# Minibinder substitutions against a Prevotellaceae DUF4406 protein

This site on the DUF4406 domain-containing protein from Prevotellaceae posed a problem of mixed chemistry. A helix displayed charged side chains directly beside nonpolar ones, while a nearby strand and loops offered backbone groups for hydrogen bonding. The binder, a helical protein of 90 residues, had to cover the greasy patches without leaving the polar groups unpaired. All structures and binding effects described here were predicted by computer, and none was measured at the bench.

Target sequence: MSKKKIYISSPITGYNLNERHKFFARIEKELTILGYKAVNPMSKPLSDSAPYTEHMKEDLRLLLGCDGIVVPNRWRCSKGCETERRVADACGIPVVGVIGEAHDLQILNAI

Starting binder sequence: SSALEELEKAHKKVAKKAKTKEEQDFSEALESIIEFYKQLEKNPSKEDREILIRLIKQRIKQASNSYKKSKSPVIKEQIKLFKQLLKLAQ

The two are predicted to dock like this:
């Protein structure tokens, strides 16, 4: 059976990149344990040094292929996360989980 | 362990009964969690065990909410299996 694909939305710009790679990898592991196929935007083949707009284009392309999105509580505080949330809403991609203030994944209802 | 072997046997039987997308999704979740538990037995980690326990509890909550709506006997069996996994992980 094909697993539901879940996009990981969390801030990257302005953060320590090594810590962000580890954080996205942890959320990816948690989604995998739960039985989903995680789509980790930090795993794409673009260099970390590639321009922001090139990252955003590819990230949105990845998001459009997903069945759901995980968003941070404070998604409005990040331009990238806000864009991803609004695109998901516009395209009918449901929010299936939230990354809380303690940086832990909380799954809402299964899709 | 023999407890894990019995749980896997029960899971496979319940998975054959799963007909709805939701029932099949819970069986896939059980399969994934069991595979992770096996890796945890081979390479123990306190952090990974704590993650696993937290995620099993979330799946129990999800399956319980689903059972309230559907009254699916398959989902009821799946809840029992998640609870048995939780006991093993603790």
């Amino acid at each position: 059976m094909s697993k539901k694909k879940i996009y990981i939305s969390s801030p990257i710009t302005g953060y320590n990149l090594n810590e962000r790679h580890k954080f996205f990898a942890r959320i990816e592991k948690e989604l995998t344990i739960l039985g989903y196929k995680a789509v980790n935007p930090m795993s794409k083949p673009l260099s970390d040094s590639a321009p922001y707009t090139e990252h955003m284009k590819e990230d949105l392309r990845l998001l459009l292929g997903c069945d759901g999105i995980v968003v941070p509580n404070r998604w409005r505080c990040s331009k990238g996360c806000e864009t991803e949330r609004r695109v998901a809403d516009a395209c009918g991609i449901p929010v299936v989980g939230v990354i809380g203030e303690a940086h832990d994944l909380q799954i809402l209802n299964a899709i | 362990s023999s407890a894990l072997e019995e749980l896997e046997k029960a899971h496979k039987k319940v998975a054959k009964k799963a007909k709805t997308k939701e029932e099949q999704d819970f069986s896939e979740a059980l399969e994934s969690i069991i595979e992770f538990y096996k890796q945890l037995e081979k390479n123990p980690s306190k952090e990974d065990r704590e993650i696993l326990i937290r995620l099993i509890k979330q799946r129990i909550k999800q399956a319980s909410n689903s059972y309230k709506k559907s009254k699916s006997p398959v989902i009821k069996e799946q809840i029992k299996l998640f609870k048995q996994l939780l006991k093993l992980a603790q």

In the starting model, binder helices 2 and 3 met the target helix bearing Lys29, Glu30, Ile33 and Leu34, and helix 3 also reached the target strand at Leu105 and Ile107. Each mutant was made from, and compared with, the working design, meaning the best sequence up to that point.

## p.Leu55Lys and p.Asn65Gln

Combining p.Leu55Lys with p.Asn65Gln gave a large predicted loss. Binder Leu55, on helix 3, had rested against target Glu30, Ile33 and Leu34, whereas binder Asn65 had no consistent partner. The mutant could not be placed reliably on the target. A charge introduced beside nonpolar side chains was the likelier cause, although the substitutions were not separated.

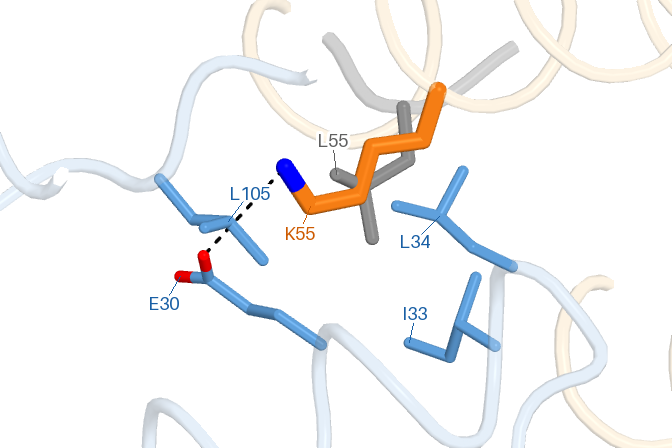
The p.Leu55Lys site, with the old side chain in gray, the new one in orange, and target Glu30, Ile33, Leu34 and Leu105 in blue. Here and below, any dashes link polar atoms that lie close in one sampled model; the description keeps to bonds found in a majority of the models.

## p.Arg54Ser

The p.Arg54Ser mutant underperformed in silico. Binder Arg54, on helix 3, had formed a salt bridge with target Glu30 and a hydrogen bond to the backbone of target Leu105, despite the like charge of target Arg26 nearby. Serine was probably too short to replace these links, and the mutant's position was uncertain.

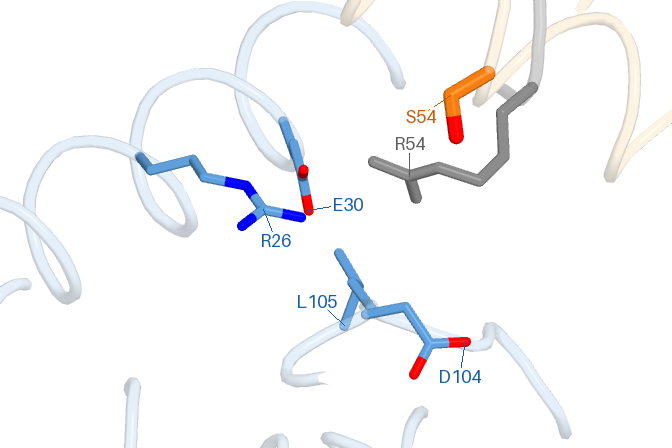
Binder p.Arg54Ser beside target Arg26, Glu30, Asp104 and Leu105.

## p.Gln58Met

With p.Gln58Met, the predicted effect was roughly neutral, and the substitution was not retained. Binder Gln58, on helix 3, had hydrogen-bonded to the target backbone at Leu105 and Ile107. Methionine instead lay against target Leu34 and Ile107, while binder Phe36 gained contact with target Lys29. The added packing apparently offset the lost hydrogen bonds.

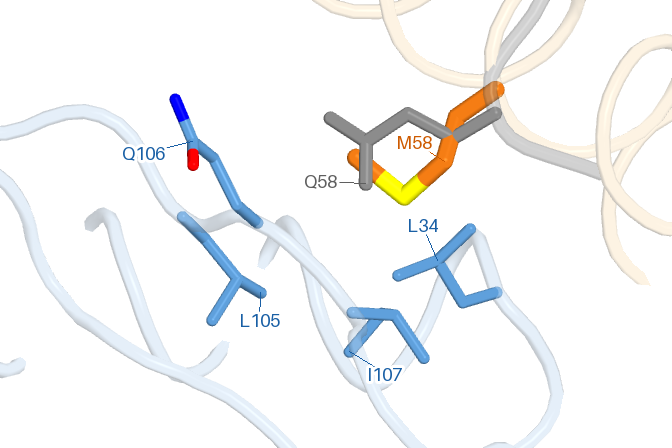
Binder p.Gln58Met with target Leu34, Leu105, Gln106 and Ile107.

## p.Leu55Val, p.Gln58Val and p.Gln62Phe

The helix 3 mutant carrying p.Leu55Val, p.Gln58Val and p.Gln62Phe was inferior by the score. Binder Val55 kept target Ile33 and Leu34 but lost Glu30, and binder Val58 touched target Leu34 in place of bonding to the strand. Binder Phe62 preserved glutamine's contact with target Ile107 and added Ala110. The valines, short and less suited to helices, may have cost more than the ring supplied.

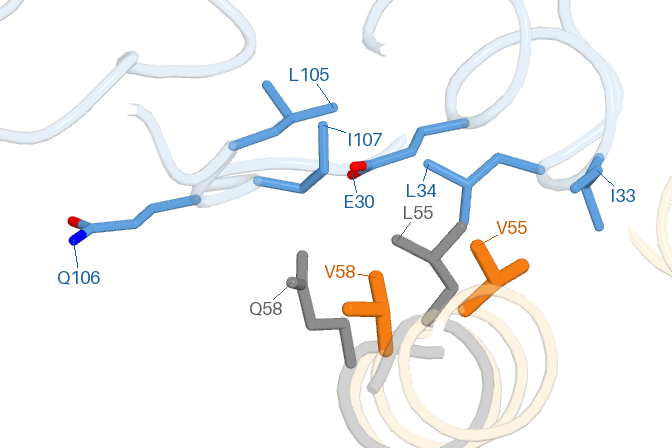
Binder p.Leu55Val and p.Gln58Val among target Glu30, Ile33, Leu34, Leu105 and Ile107.

## p.Asp48Gln and p.Arg54Phe

Together, p.Asp48Gln and p.Arg54Phe had a strongly negative predicted effect. Binder Asp48 and Arg54 had tied helix 3 to target Lys29 and Glu30, respectively, through salt bridges. Neither replacement carried a charge, which plausibly explained why no dependable complex emerged.

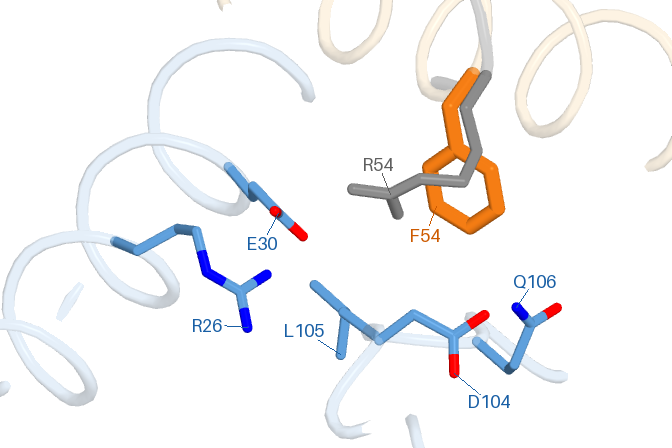
Binder p.Arg54Phe, overlaid on the working design's pose, near target Arg26, Glu30 and Leu105.

## p.Gln62Lys and p.Ser64Glu

Pairing p.Gln62Lys with p.Ser64Glu produced a predicted loss. On helix 3, binder Gln62 had leaned on target Ile107, while binder Ser64 made no lasting contact. Lysine may have suited that nonpolar neighbour poorly, but the mutant's arrangement was unresolved and the glutamate could also have contributed.

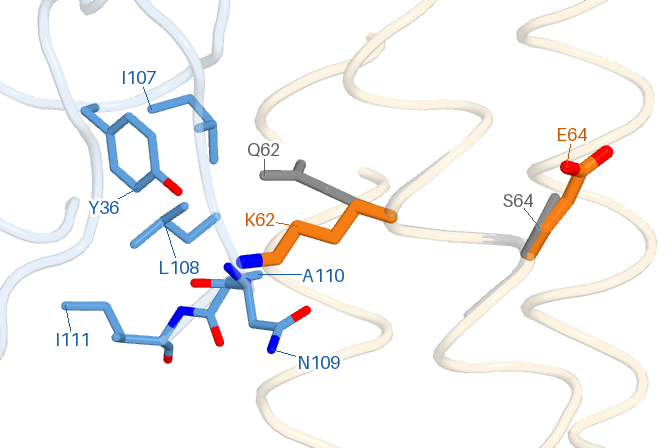
Binder p.Gln62Lys and p.Ser64Glu, superimposed on the working design's pose, with target Tyr36 and Ile107 through Ile111.

## p.Lys21Arg and p.Phe36Leu

The p.Lys21Arg and p.Phe36Leu mutant was far inferior by the score. On helix 2, binder Lys21 had sat near the like charge of target Lys4, and binder Phe36 had covered target Ile33. No trustworthy placement was obtained for the mutant. Since arginine preserved the charge, loss of the broad aromatic ring seemed the more probable cause.

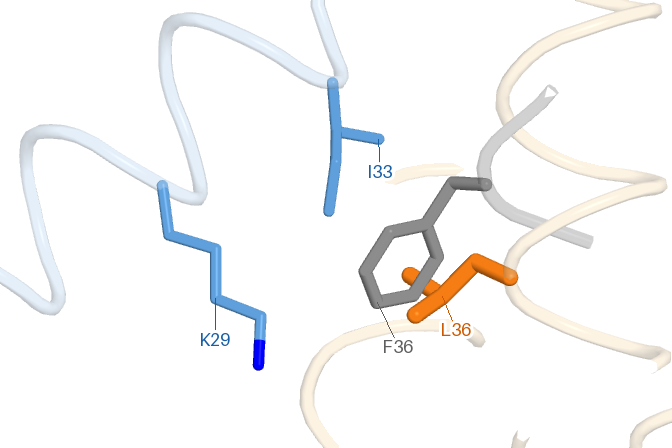
Binder p.Phe36Leu facing target Lys29 and Ile33.

## p.Lys21Glu, p.Gln24Leu and p.Leu52Arg

Introducing p.Lys21Glu, p.Gln24Leu and p.Leu52Arg led to a large predicted loss. Binder Gln24 and Leu52 had only grazed target Met1 and Ile33, respectively, and reversing the charge of binder Lys21 should have eased repulsion from target Lys4. These contacts did not readily explain the result, and the mutant's own could not be assigned.

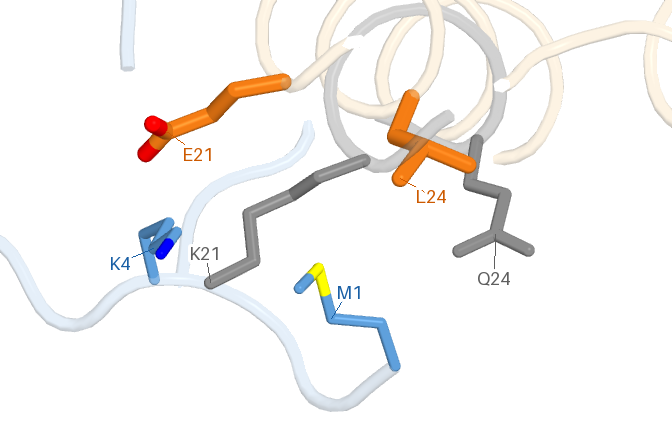
Binder p.Lys21Glu and p.Gln24Leu with target Met1 and Lys4.

## p.Leu55Asn

On its own, p.Leu55Asn underperformed severely in silico. A short polar amide replaced the leucine that had nestled among target Glu30, Ile33 and Leu34, and the binder found no well-defined position. Like the lysine and valine mutants, this suggested a preference for a nonpolar side chain with leucine's reach.

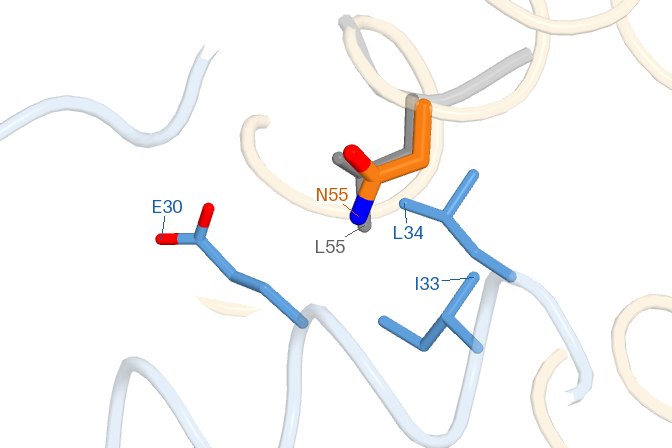
Binder p.Leu55Asn against target Glu30, Ile33 and Leu34.

## p.Asp48Val

The predicted effect of p.Asp48Val was strongly negative. Valine could not reproduce the salt bridge from binder Asp48 to target Lys29, and the modelled complex became unreliable. This single substitution implied that the charge pair mattered, although valine's modest helix preference might have added to the cost.

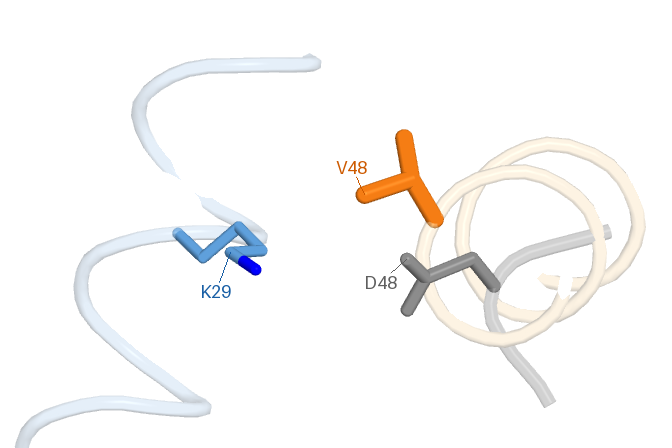
Binder p.Asp48Val opposite target Lys29.

## p.Ile51His

The p.Ile51His substitution was inferior by the score. Binder Ile51, on helix 3, had pressed against target Glu30, and histidine's contacts remained undetermined. A flat, more polar ring perhaps fitted the hydrocarbon portion of that glutamate less well.

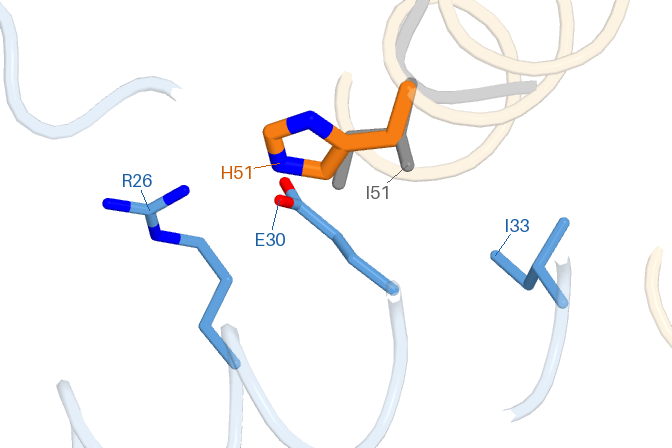
Binder p.Ile51His near target Arg26, Glu30 and Ile33.

## p.Arg54Gly

For p.Arg54Gly, the predicted loss was large. Glycine removed the side chain that had reached target Glu30 and Leu105, leaving no credible docked arrangement. Serine had also lacked arginine's charge and reach, so the steeper decline may have reflected glycine's tendency to loosen a helix.

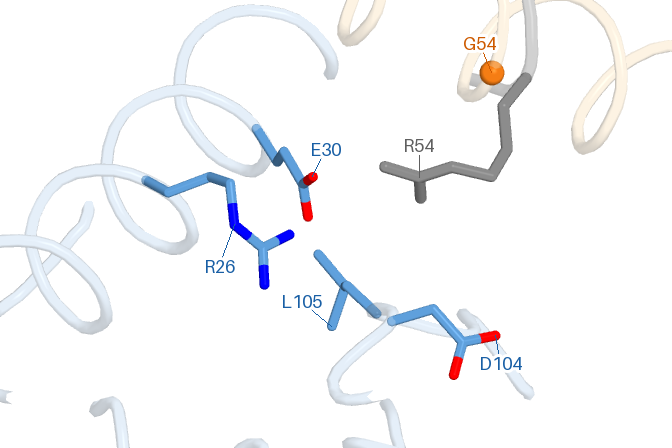
Binder p.Arg54Gly with target Arg26, Glu30, Asp104 and Leu105.

## p.Ile33Gln

The p.Ile33Gln mutant outperformed the working design by a wide margin in silico and replaced it. On binder helix 2, both the old isoleucine and the new glutamine lay against the target's own Ile33. The additional contacts arose nearby: binder Ser32 hydrogen-bonded to target Lys3 and touched target Ile33, while binder Phe36 reached target Lys29. The more flexible, polar glutamine may have let helix 2 settle more favorably.

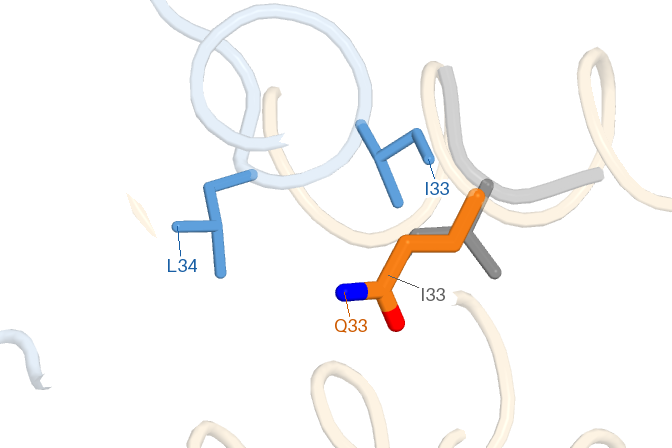
Binder p.Ile33Gln beside target Ile33 and Leu34.

## p.Asp25Ser and p.Phe26Val

Adding p.Asp25Ser and p.Phe26Val gave a predicted gain, and both were carried forward. On helix 2, binder Ser25 kept aspartate's hydrogen bond to the backbone of target Ile111 but not its packing there. Binder Val26 lost phenylalanine's contact with target Ala110. Reduced contact did not explain the gain, though removing a negative charge near the target's C-terminus might have helped.

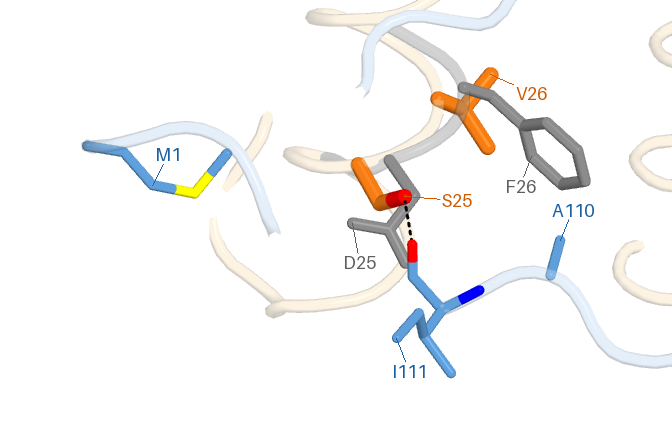
Binder p.Asp25Ser and p.Phe26Val with target Met1, Ala110 and Ile111.

## p.Val26Phe, p.Glu28Asn and p.Gln62Leu

The combination of p.Val26Phe, p.Glu28Asn and p.Gln62Leu was superior by the score and became the working design. Restored binder Phe26 again met target Ala110, whose backbone also gained a hydrogen bond with binder Ser25. Binder Asn28, like the glutamate before it, only brushed target Met1, Lys3 and Gly35, now along with Ser2. Binder Leu62 retained target Ile107 and added Asn109. Better coverage of the target's C-terminal loop was a plausible reason, but no single substitution could be credited.

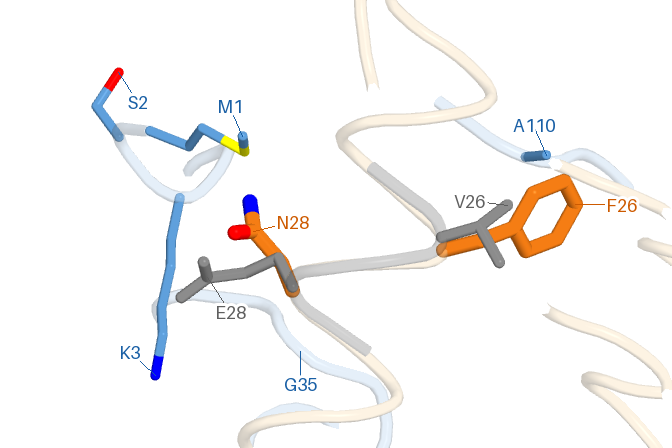
Binder p.Glu28Asn and p.Val26Phe near target Met1, Ser2, Lys3, Gly35 and Ala110.

## p.Lys21Glu and p.Arg59Trp

The mutant with p.Lys21Glu and p.Arg59Trp underperformed heavily in silico and was not kept. Binder Arg59, on helix 3, had lain against target Leu34 and hydrogen-bonded to its backbone and to target Tyr36. Tryptophan touched target Leu34, Tyr36 and Ile107 without those bonds. Binder position 21, which had no stable partner in the working design, now skimmed target Lys4.

Elsewhere, binder Ser32 lost its hydrogen bonds to target Lys3 and the Thr32 backbone, and binder Ser25 traded its bond to target Ala110 for packing against Ile111. The bulky ring may have disturbed this polar network, although the glutamate's role was not isolated.

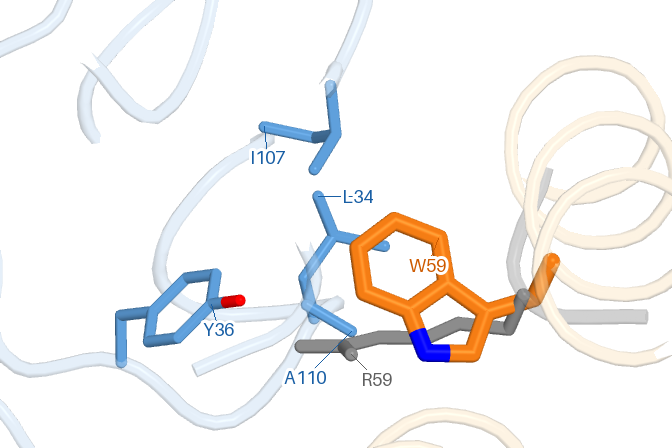
Binder p.Arg59Trp among target Leu34, Tyr36, Ile107 and Ala110.

## The resulting design: p.Asp25Ser, p.Glu28Asn, p.Ile33Gln and p.Gln62Leu

The best design overall differed from the start by p.Asp25Ser, p.Glu28Asn, p.Ile33Gln and p.Gln62Leu. It was far superior to the start by the score, and its interface was predicted with confidence.

Final binder sequence: SSALEELEKAHKKVAKKAKTKEEQSFSNALESQIEFYKQLEKNPSKEDREILIRLIKQRIKLASNSYKKSKSPVIKEQIKLFKQLLKLAQ

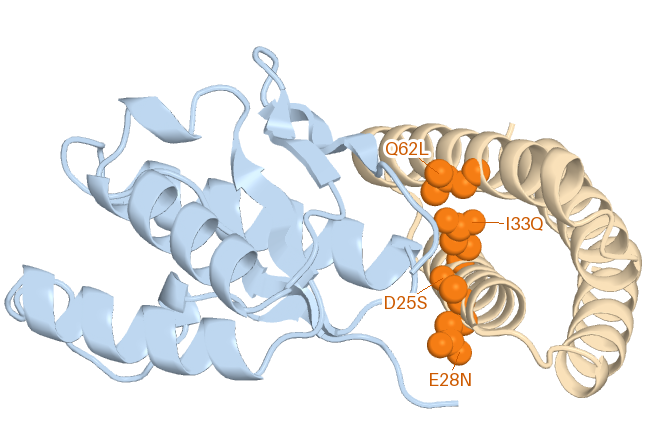
The whole final complex, with the target in pale blue, the binder in pale orange and side chains that differ from the start as orange spheres.

## What the predictions favored

On binder helix 3, the predictions favored nonpolar Ile51 and Leu55 against the target helix, alongside acidic Asp48 and basic Arg54 paired with target Lys29 and Glu30. Binder Arg59 supplied hydrogen bonds to target Leu34 and Tyr36. Binder position 58 accepted either hydrogen-bonding glutamine or nonpolar methionine, and leucine at 62 belonged to the best combination.

On binder helix 2, the clearest preference was for glutamine over isoleucine at position 33, which in the final model both touched target Ile33 and hydrogen-bonded to its backbone. Small polar Ser25 and Ser32 provided further hydrogen bonds from the binder, while its aromatic Phe26 and Phe36 covered target Ala110 and Ile33.

The predictions argued against removing either salt bridge or placing polar residues at binder positions 51 and 55. Less directly, because the evidence came from combined substitutions, they also disfavored shrinking binder Phe36, placing lysine at 62 or exchanging the hydrogen bonds of binder Arg59 for aromatic bulk.